Designing an antibody Fv against a PilZ domain protein

The target, a PilZ domain-containing protein from Gammaproteobacteria: MKFCLALPKAERKLLTPSGTAFALTVDSNTFGYFQTGAPIQWQFTLRVTPQHYVELPDPPRVRQVKEQPDEHWLTIERVENFDGELLKQLITWSYQQAQTL

The starting Fv, with its heavy and light variable domains: VH: EVQLVESGGGLVQPGGSLRLSCAASGFTLSDRFIHWVRQAPGKGLEWVASIVASEDVTSYADSVKGRFTISADTSKNTAYLQMNSLRAEDTAVYYCARDPRDLRTRRDSRRNLDYWGQGTLVTVSS VL: DIQMTQSPSSLSASVGDRVTITCRASQSIGNYLAWYQQKPGKAPKLLIYSATSLESGVPSRFSGSRSGTDFTLTISSLQPEDFATYYCQQFSLTTLKYTFGQGTKVEIK

Here is the predicted structure of the unmutated complex.
């Protein structure tokens, strides 16, 4: 989360009163979603390139979001266990796409 | 039985073009990763390109990006490699190969090539 | 791009010998490594997938192992039909590319 909020103009929008889900936005466009349940294990959902959309899935750990198939969203089920450097690369791309909407 | 049959290889001059075909049988091509891998005479294997036709997603090795185009015709269960601006270093046997991932089931996370064709030779020479 | 350094480039061994072939990845690739056997004039054949898993129909004398970014193919008792060139192949979630090692030619003395 800290990396996302360090991006220029990045904002956090609370989606649930309990603080269990929020969106990350730039210029009112969403580039990521955080969600957790109990116990706290953060899922992170972001847009990726078409190539990542087909290559990164590793069920159940990384899965495609099918509700918006043309937008290429992936969910990382336990983001704290994900490769941090790869995650920064992916977040940067999603952020850049949201800037161009 | 799963089969991949390459065709379309031959002799071509530098700067020329050639289109390779990979006819698939025993599985539905559109829901699979299909790859092209080449092998220059006396040399090792080099991955060239991949396609997932149902998602319309392609990837290329840097050595061919901008010159080669992978595509598929799902009604013919066939993948293609369009090779343009050919160079002498493109001389190789070209294999098509299948990856075990099936996008319908999404059960397999392997990134390897389980079935290969027998290859088609492309020679780029003046 | 991820480089795969395969060694040795060739070796000679006798029937019954234990043979070891190594691939080193230039960066972490997890378990996305496969081993192939190729005989002259033939397409490659998958032996090992996911670094350590034996493909169906492959003799049990073939095995794969991993230590960090070092991957090993072992033939526990070399047979005459094992005379071939062996390739490792990686995939990287970072580059989304497939890379083969240079190959190891195994010759029977």

The site on the target runs from a short helix, Gln51 to Leu56, through a loop carrying Pro57, Asp58, Pro59 and Arg61, to Gln64 and Lys66, with Leu86 nearby. Binder residues are always marked heavy or light, and numbering is sequential along each chain rather than by an antibody scheme. All structures and binding changes here come from computer prediction, not measurement. Each variant is built on the best design so far, called the reference, and compared with it.

What verdict would you give heavy Phe33→Asn with heavy Val57→Thr? Unfavourable; predicted binding goes down. In the reference, heavy Phe33 lies against target Val54 and Glu55, and heavy Val57 against target Pro50, Gln51 and Val54. The variant cannot be placed reliably, but both replacements put polar groups where hydrophobic ones covered the helix, a likely cost.

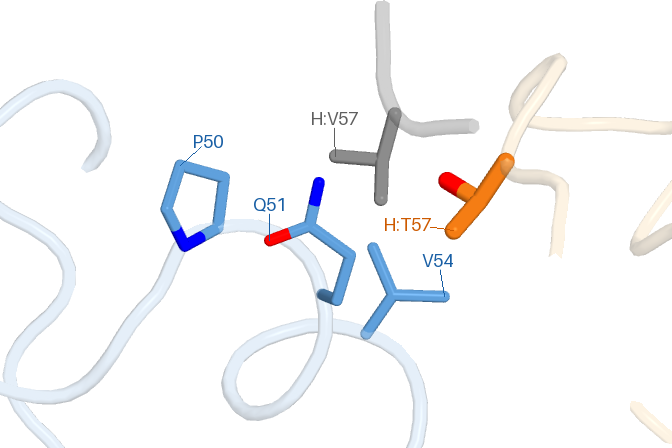
Heavy Val57→Thr beside target Pro50, Gln51 and Val54, with the old side chain gray, the new one orange and target residues blue. The close-ups each come from a single predicted structure, whose polar contacts are dashed; a bond that most other predictions lack is treated as absent in the text.

How does the variant with heavy Arg111→Val and light Phe91→Asn bind compared with the reference? It is predicted to bind far more weakly. Heavy Arg111 forms a salt bridge with target Glu55 and hydrogen-bonds to the target backbone at Glu55 and Pro57, none of which a valine side chain can do. Light Phe91 rests against the same glutamate. No dependable complex emerges, and either loss could be responsible.

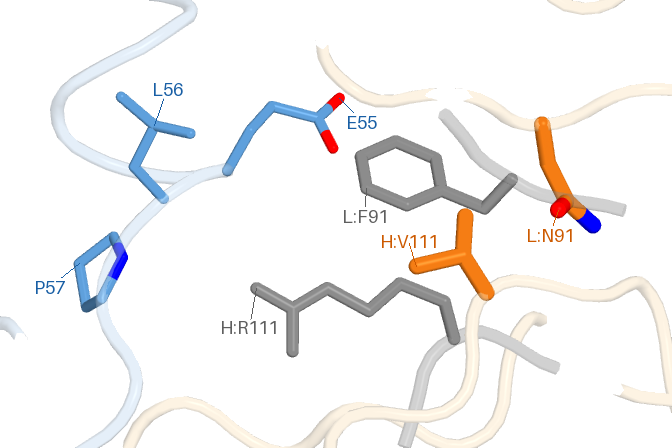
Heavy Arg111→Val and light Phe91→Asn near target Glu55, Leu56 and Pro57.

Are light Gly30→Tyr and light Leu93→Met a help, a hindrance, or neither? A help, the prediction says. Light Tyr30 reaches target Arg61, where glycine made no lasting contact, and the longer, flexible light Met93 touches target Leu86 as well as Leu56. Heavy Arg101 and Arg111 gain hydrogen bonds to the target backbone, while heavy Arg111 loses its salt bridge to target Glu55 and heavy Thr58 its bond to target Gln51. The wider contact surface probably outweighs those losses. This variant becomes the reference.

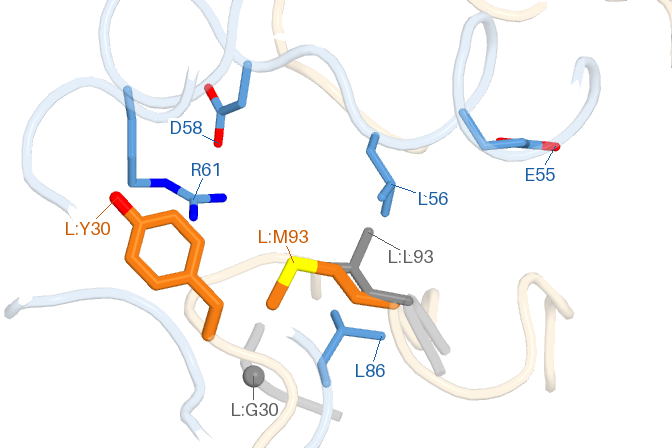
Light Leu93→Met and light Gly30→Tyr with target Leu56, Asp58, Arg61 and Leu86.

How would you rate light Tyr30→Ile with light Tyr32→Phe: helps, hurts, or neutral? It hurts predicted binding. Light Tyr30 leans on target Arg61, and light Tyr32 hydrogen-bonds to target Asp58 and Arg61. Neither new side chain keeps a stable contact, and the heavy chain largely reverts to its starting bonds. This charged loop seems to suit tyrosine, which offers a hydroxyl along with its ring.

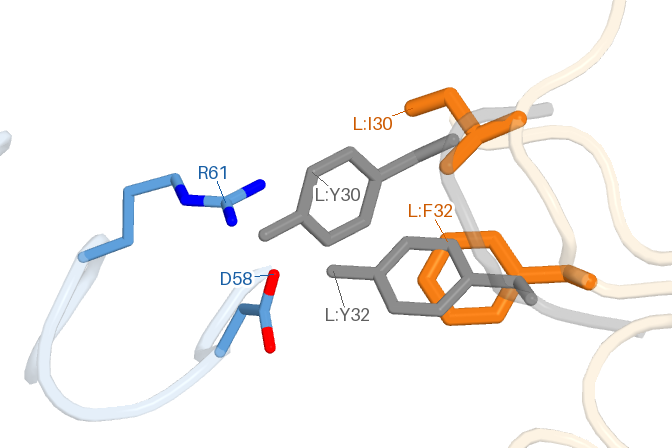
Light Tyr32→Phe and light Tyr30→Ile facing target Asp58 and Arg61.

Is predicted binding lower or higher after heavy Ser109→Thr and light Leu96→Ser? Much lower. Heavy Ser109 hydrogen-bonds to target Asp58, and light Leu96 sits against target Gln51 and His52. The variant's position is uncertain. Threonine keeps a hydroxyl, whereas serine gives up most of leucine's bulk, so the light chain replacement looks the likelier cause.

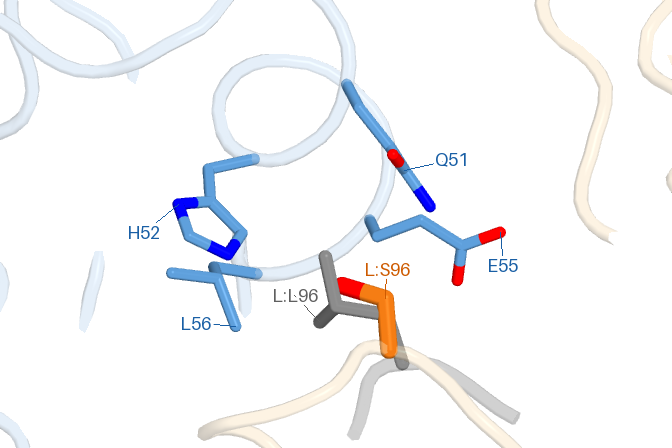
Light Leu96→Ser beside target Gln51, His52, Glu55 and Leu56.

Suppose someone swapped in heavy Ser50→Gly and heavy Arg106→Lys. Would that be an upgrade? No, a predicted downgrade. Heavy Ser50 only grazes target Glu55, and glycine loses even that. Heavy Lys106 drops the arginine's hydrogen bond to target Gln64 yet stays near target Lys66, so it appears to keep the repulsion without the compensation. Hydrogen bonds from light Tyr98 to target Glu55 and from heavy Arg111 to the backbone of target Leu56 also vanish.

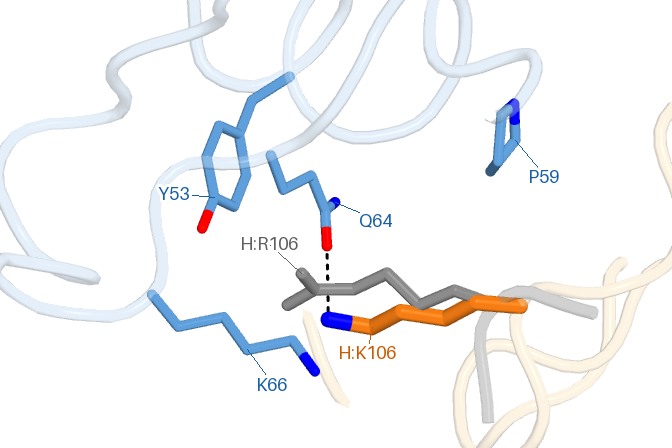
Heavy Arg106→Lys near target Tyr53, Pro59, Gln64 and Lys66.

What is the verdict on heavy Arg111→Ile with light Phe91→Ile? Strongly unfavourable; computed binding falls sharply. Isoleucine cannot reproduce the hydrogen bonds from heavy Arg111 to the backbone of target Glu55, Leu56 and Pro57, or the flat face of light Phe91 against target Glu55. No reliable arrangement is found. As these positions again change together, their shares remain unknown.

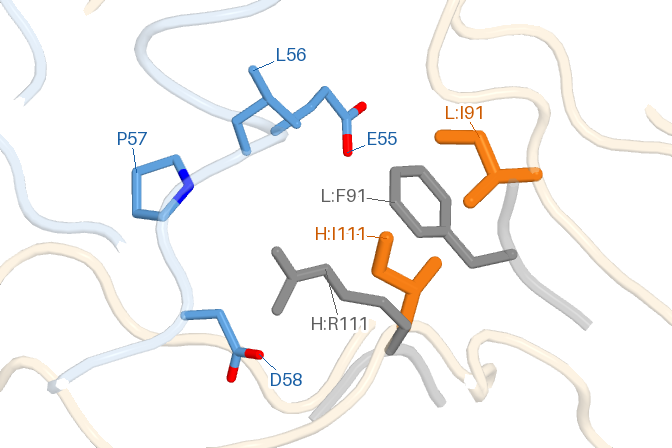
Heavy Arg111→Ile and light Phe91→Ile near target Glu55, Leu56, Pro57 and Asp58.

How does the variant with heavy Val52→Leu and light Met93→Leu compare with the reference? It is expected to bind much more weakly. Heavy Val52 has no persistent target contact in the reference, while light Met93 spans target Leu56 and Leu86. The variant has no trustworthy placement. Since the starting design tolerates light Leu93, crowding by heavy Leu52 may contribute, but the contacts do not explain so large a drop.

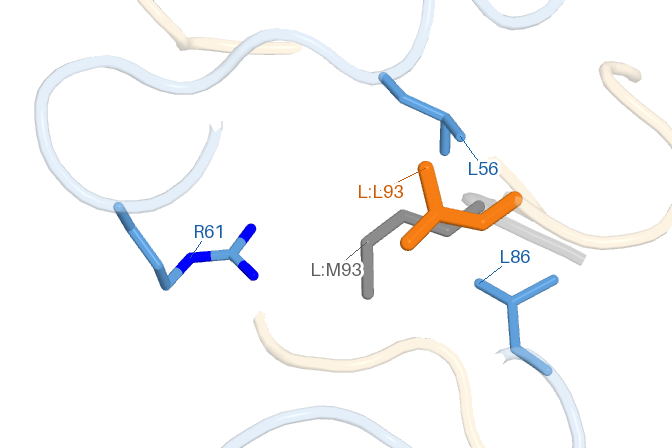
Light Met93→Leu beside target Leu56, Arg61 and Leu86.

Would you call heavy Leu103→Arg with heavy Ser109→Thr a help, a hindrance, or neither? Neither, really; predicted binding holds about level. Heavy Arg103 hydrogen-bonds to target Gln64, which the leucine only brushed, while heavy Thr109 loses the serine's bond to target Asp58. Gain and loss may cancel, and the reference stays. Threonine being tolerated here adds to the suspicion that light Leu96→Ser drove the earlier fall.

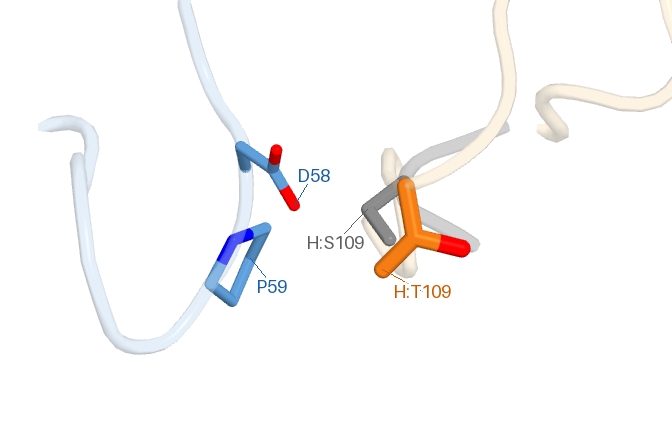
Heavy Ser109→Thr next to target Asp58 and Pro59.

Do heavy Arg106→Phe and light Leu96→His help, hurt, or make no difference? They hurt badly in the prediction. Phenylalanine removes the positive charge near target Lys66, but also the hydrogen bond to target Gln64. Histidine puts a polar ring where light Leu96 fits against target Gln51 and His52. With no credible complex to inspect, the two effects cannot be separated.

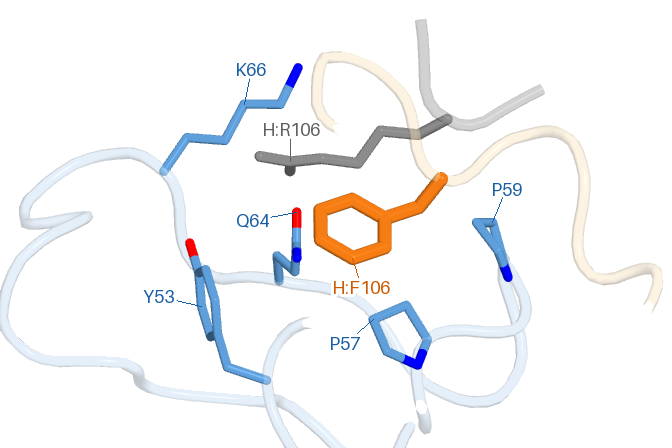
Heavy Arg106→Phe, laid onto the earlier design's pose, near target Pro57, Pro59, Gln64 and Lys66.

Does modelled binding end up lower or higher with heavy Glu55→Ile and heavy Val57→Tyr? Higher. Heavy Ile55 keeps the contact with target Val54, trading an acid for a hydrophobic partner that should suit valine better. Heavy Tyr57 gives up target Pro50 but covers target Gln51, Val54 and Glu55, and hydrogen-bonds to that glutamate. Light Met93 also gains a backbone hydrogen bond to target His52. Both replacements carry forward into the new reference.

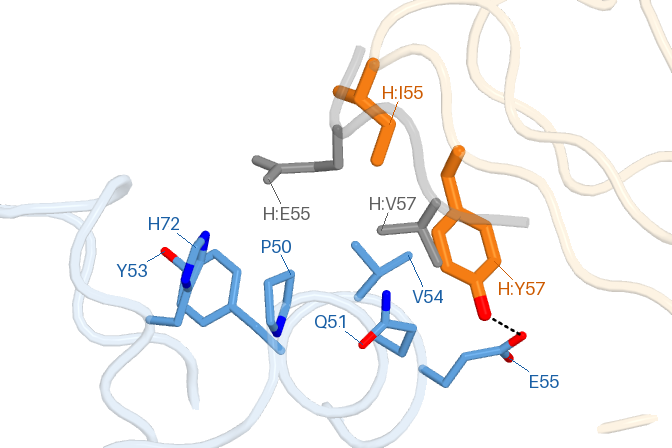
Heavy Val57→Tyr and heavy Glu55→Ile with target Pro50, Gln51, Val54 and Glu55.

Would swapping in heavy Arg104→Pro and heavy Arg106→Tyr be an upgrade? Yes, a predicted upgrade. In the current reference, heavy Arg104 has no regular partner and heavy Arg106 merely skims target Pro59. Heavy Pro104 now hydrogen-bonds through its backbone to target Lys66. Heavy Tyr106 settles against target Pro57, Pro59 and Gln64 and bonds to the backbone of target Val54. Aromatic rings pair well with prolines, and shedding positive charge near a lysine may help too. This variant takes over as the reference.

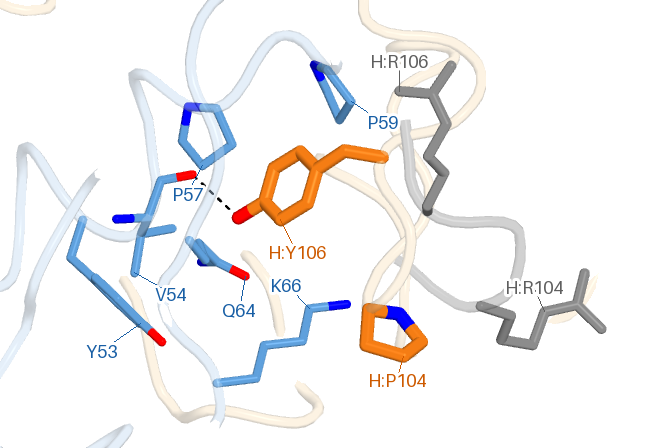
Heavy Arg106→Tyr and heavy Arg104→Pro with target Val54, Pro57, Pro59, Gln64 and Lys66.

What verdict do heavy Tyr106→Trp and light Leu96→His get? Very unfavourable; predicted binding drops steeply. Tryptophan is bulkier and lacks the hydroxyl with which heavy Tyr106 can reach the backbone of target Val54. Light Leu96 lies against target Gln51, His52 and Glu55. Both variants with histidine there defy reliable placement, but both also alter heavy position 106, so the cause stays open.

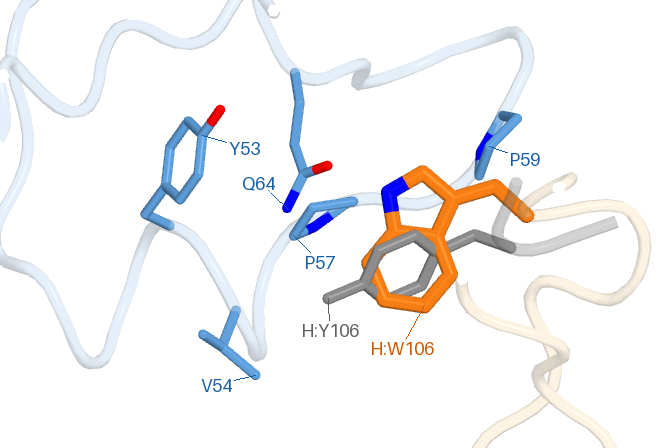
Heavy Tyr106→Trp near target Val54, Pro57, Pro59 and Gln64.

How does binding with heavy Ser109→Val and light Leu96→Tyr compare with the reference? It is computed to be far weaker. Heavy Val109 still touches target Asp58. Light Tyr96 keeps the leucine's neighbours and adds a hydrogen bond to target His52, and light Tyr30 gains one to target Arg61. However, light Tyr98 loses its bond to target Glu55, perhaps disturbed by the larger ring. The contacts alone hardly account for the size of the fall.

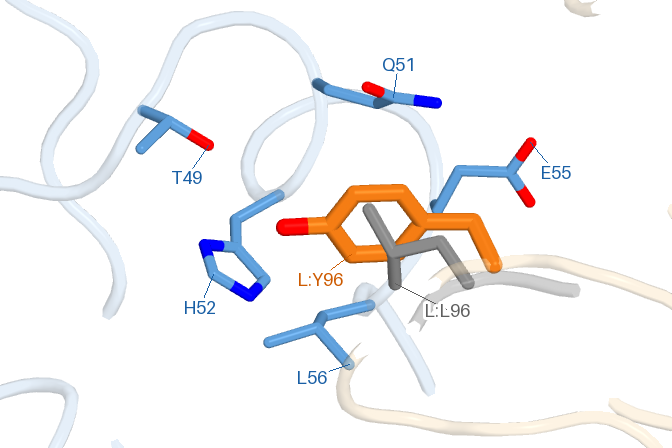
Light Leu96→Tyr beside target Gln51, His52, Glu55 and Leu56.

Are heavy Tyr106→Val and light Tyr32→Leu a help, a hindrance, or neither? A major hindrance, by prediction. Heavy Tyr106 lies against target Pro57 and Pro59 and bonds to the backbone of target Val54, while light Tyr32 bonds to target Asp58 and Arg61. The variant finds no convincing fit, plausibly because these smaller aliphatic side chains supply neither ring nor hydroxyl.

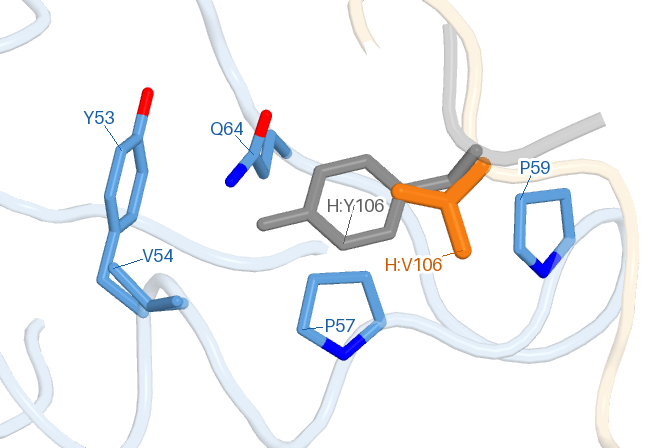
Heavy Tyr106→Val near target Val54, Pro57, Pro59 and Gln64.

How do heavy Pro104→Asp and light Tyr32→Ala rate? They hurt predicted binding severely. Aspartate might seem a good partner for target Lys66, but it removes a proline that may hold the loop in shape for its backbone bond to that lysine. Alanine cannot make the bonds of light Tyr32 to target Asp58 and Arg61. The complex is too uncertain to show which matters more.

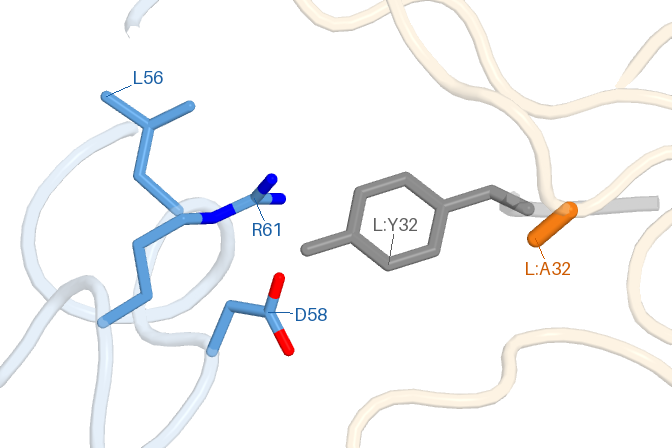
Light Tyr32→Ala beside target Leu56, Asp58 and Arg61.

Is expected binding lower or higher after heavy Ser59→Gly and light Leu96→Tyr? Far lower. Glycine loses the serine's faint contact with target Glu55. Light Tyr96 again bonds to target His52, and bonds appear from heavy Ser109 to target Asp58 and from light Tyr30 to target Arg61. Yet light Tyr98 again lets go of target Glu55, and light Met93 loses its backbone bond to target His52. The repeat with a different partner replacement points toward light Tyr96 as the problem.

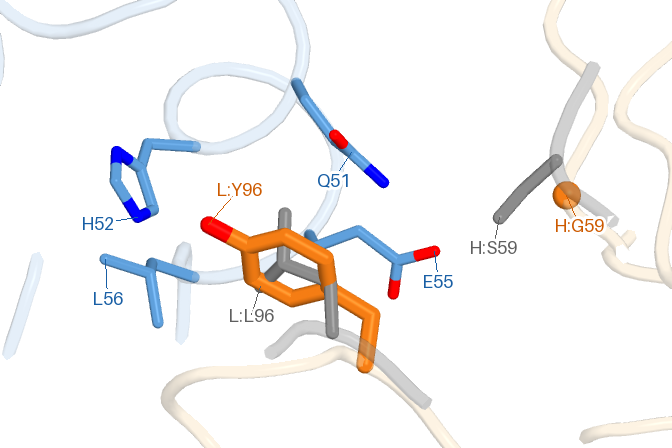
Light Leu96→Tyr and heavy Ser59→Gly with target Gln51, His52, Glu55 and Leu56.

The best design overall carries light Gly30→Tyr and Leu93→Met with heavy Glu55→Ile, Val57→Tyr, Arg104→Pro and Arg106→Tyr. It is predicted to bind far better than the start, with moderate confidence in the modelled interface.

Its sequence: VH: EVQLVESGGGLVQPGGSLRLSCAASGFTLSDRFIHWVRQAPGKGLEWVASIVASIDYTSYADSVKGRFTISADTSKNTAYLQMNSLRAEDTAVYYCARDPRDLPTYRDSRRNLDYWGQGTLVTVSS VL: DIQMTQSPSSLSASVGDRVTITCRASQSIYNYLAWYQQKPGKAPKLLIYSATSLESGVPSRFSGSRSGTDFTLTISSLQPEDFATYYCQQFSMTTLKYTFGQGTKVEIK

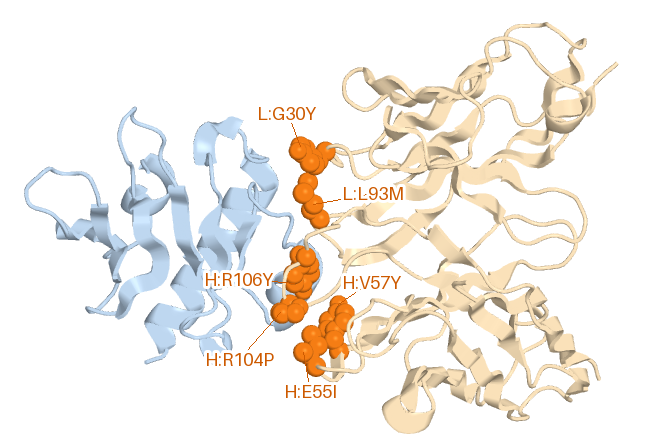
The whole final complex, with the target pale blue, the binder pale orange and side chains that differ from the start as orange spheres.

So what does this target want from a binder? On its helix, the predictions favor hydrophobic cover from heavy Phe33, Ile55 and Tyr57 over target Val54, light Leu96 against target Gln51 and His52, and light Met93 reaching target Leu56 and Leu86. Target Glu55 is the hub, taking a salt bridge from heavy Arg101, hydrogen bonds from heavy Tyr57 and light Tyr98, and the ring of light Phe91. Along the target's loop, they favor heavy Arg111 to bond the exposed backbone and pair with Asp58, tyrosines at light 30 and 32 for Arg61 and Asp58, heavy Tyr106 against the prolines, and heavy Pro104 beside Lys66.

The predictions argue against serine, histidine or tyrosine at light 96, aliphatic replacements for heavy Arg111, stripping ring or hydroxyl from the interface tyrosines, and keeping positive charge near target Lys66. Because replacements always come in pairs, each of these single-position preferences is an inference.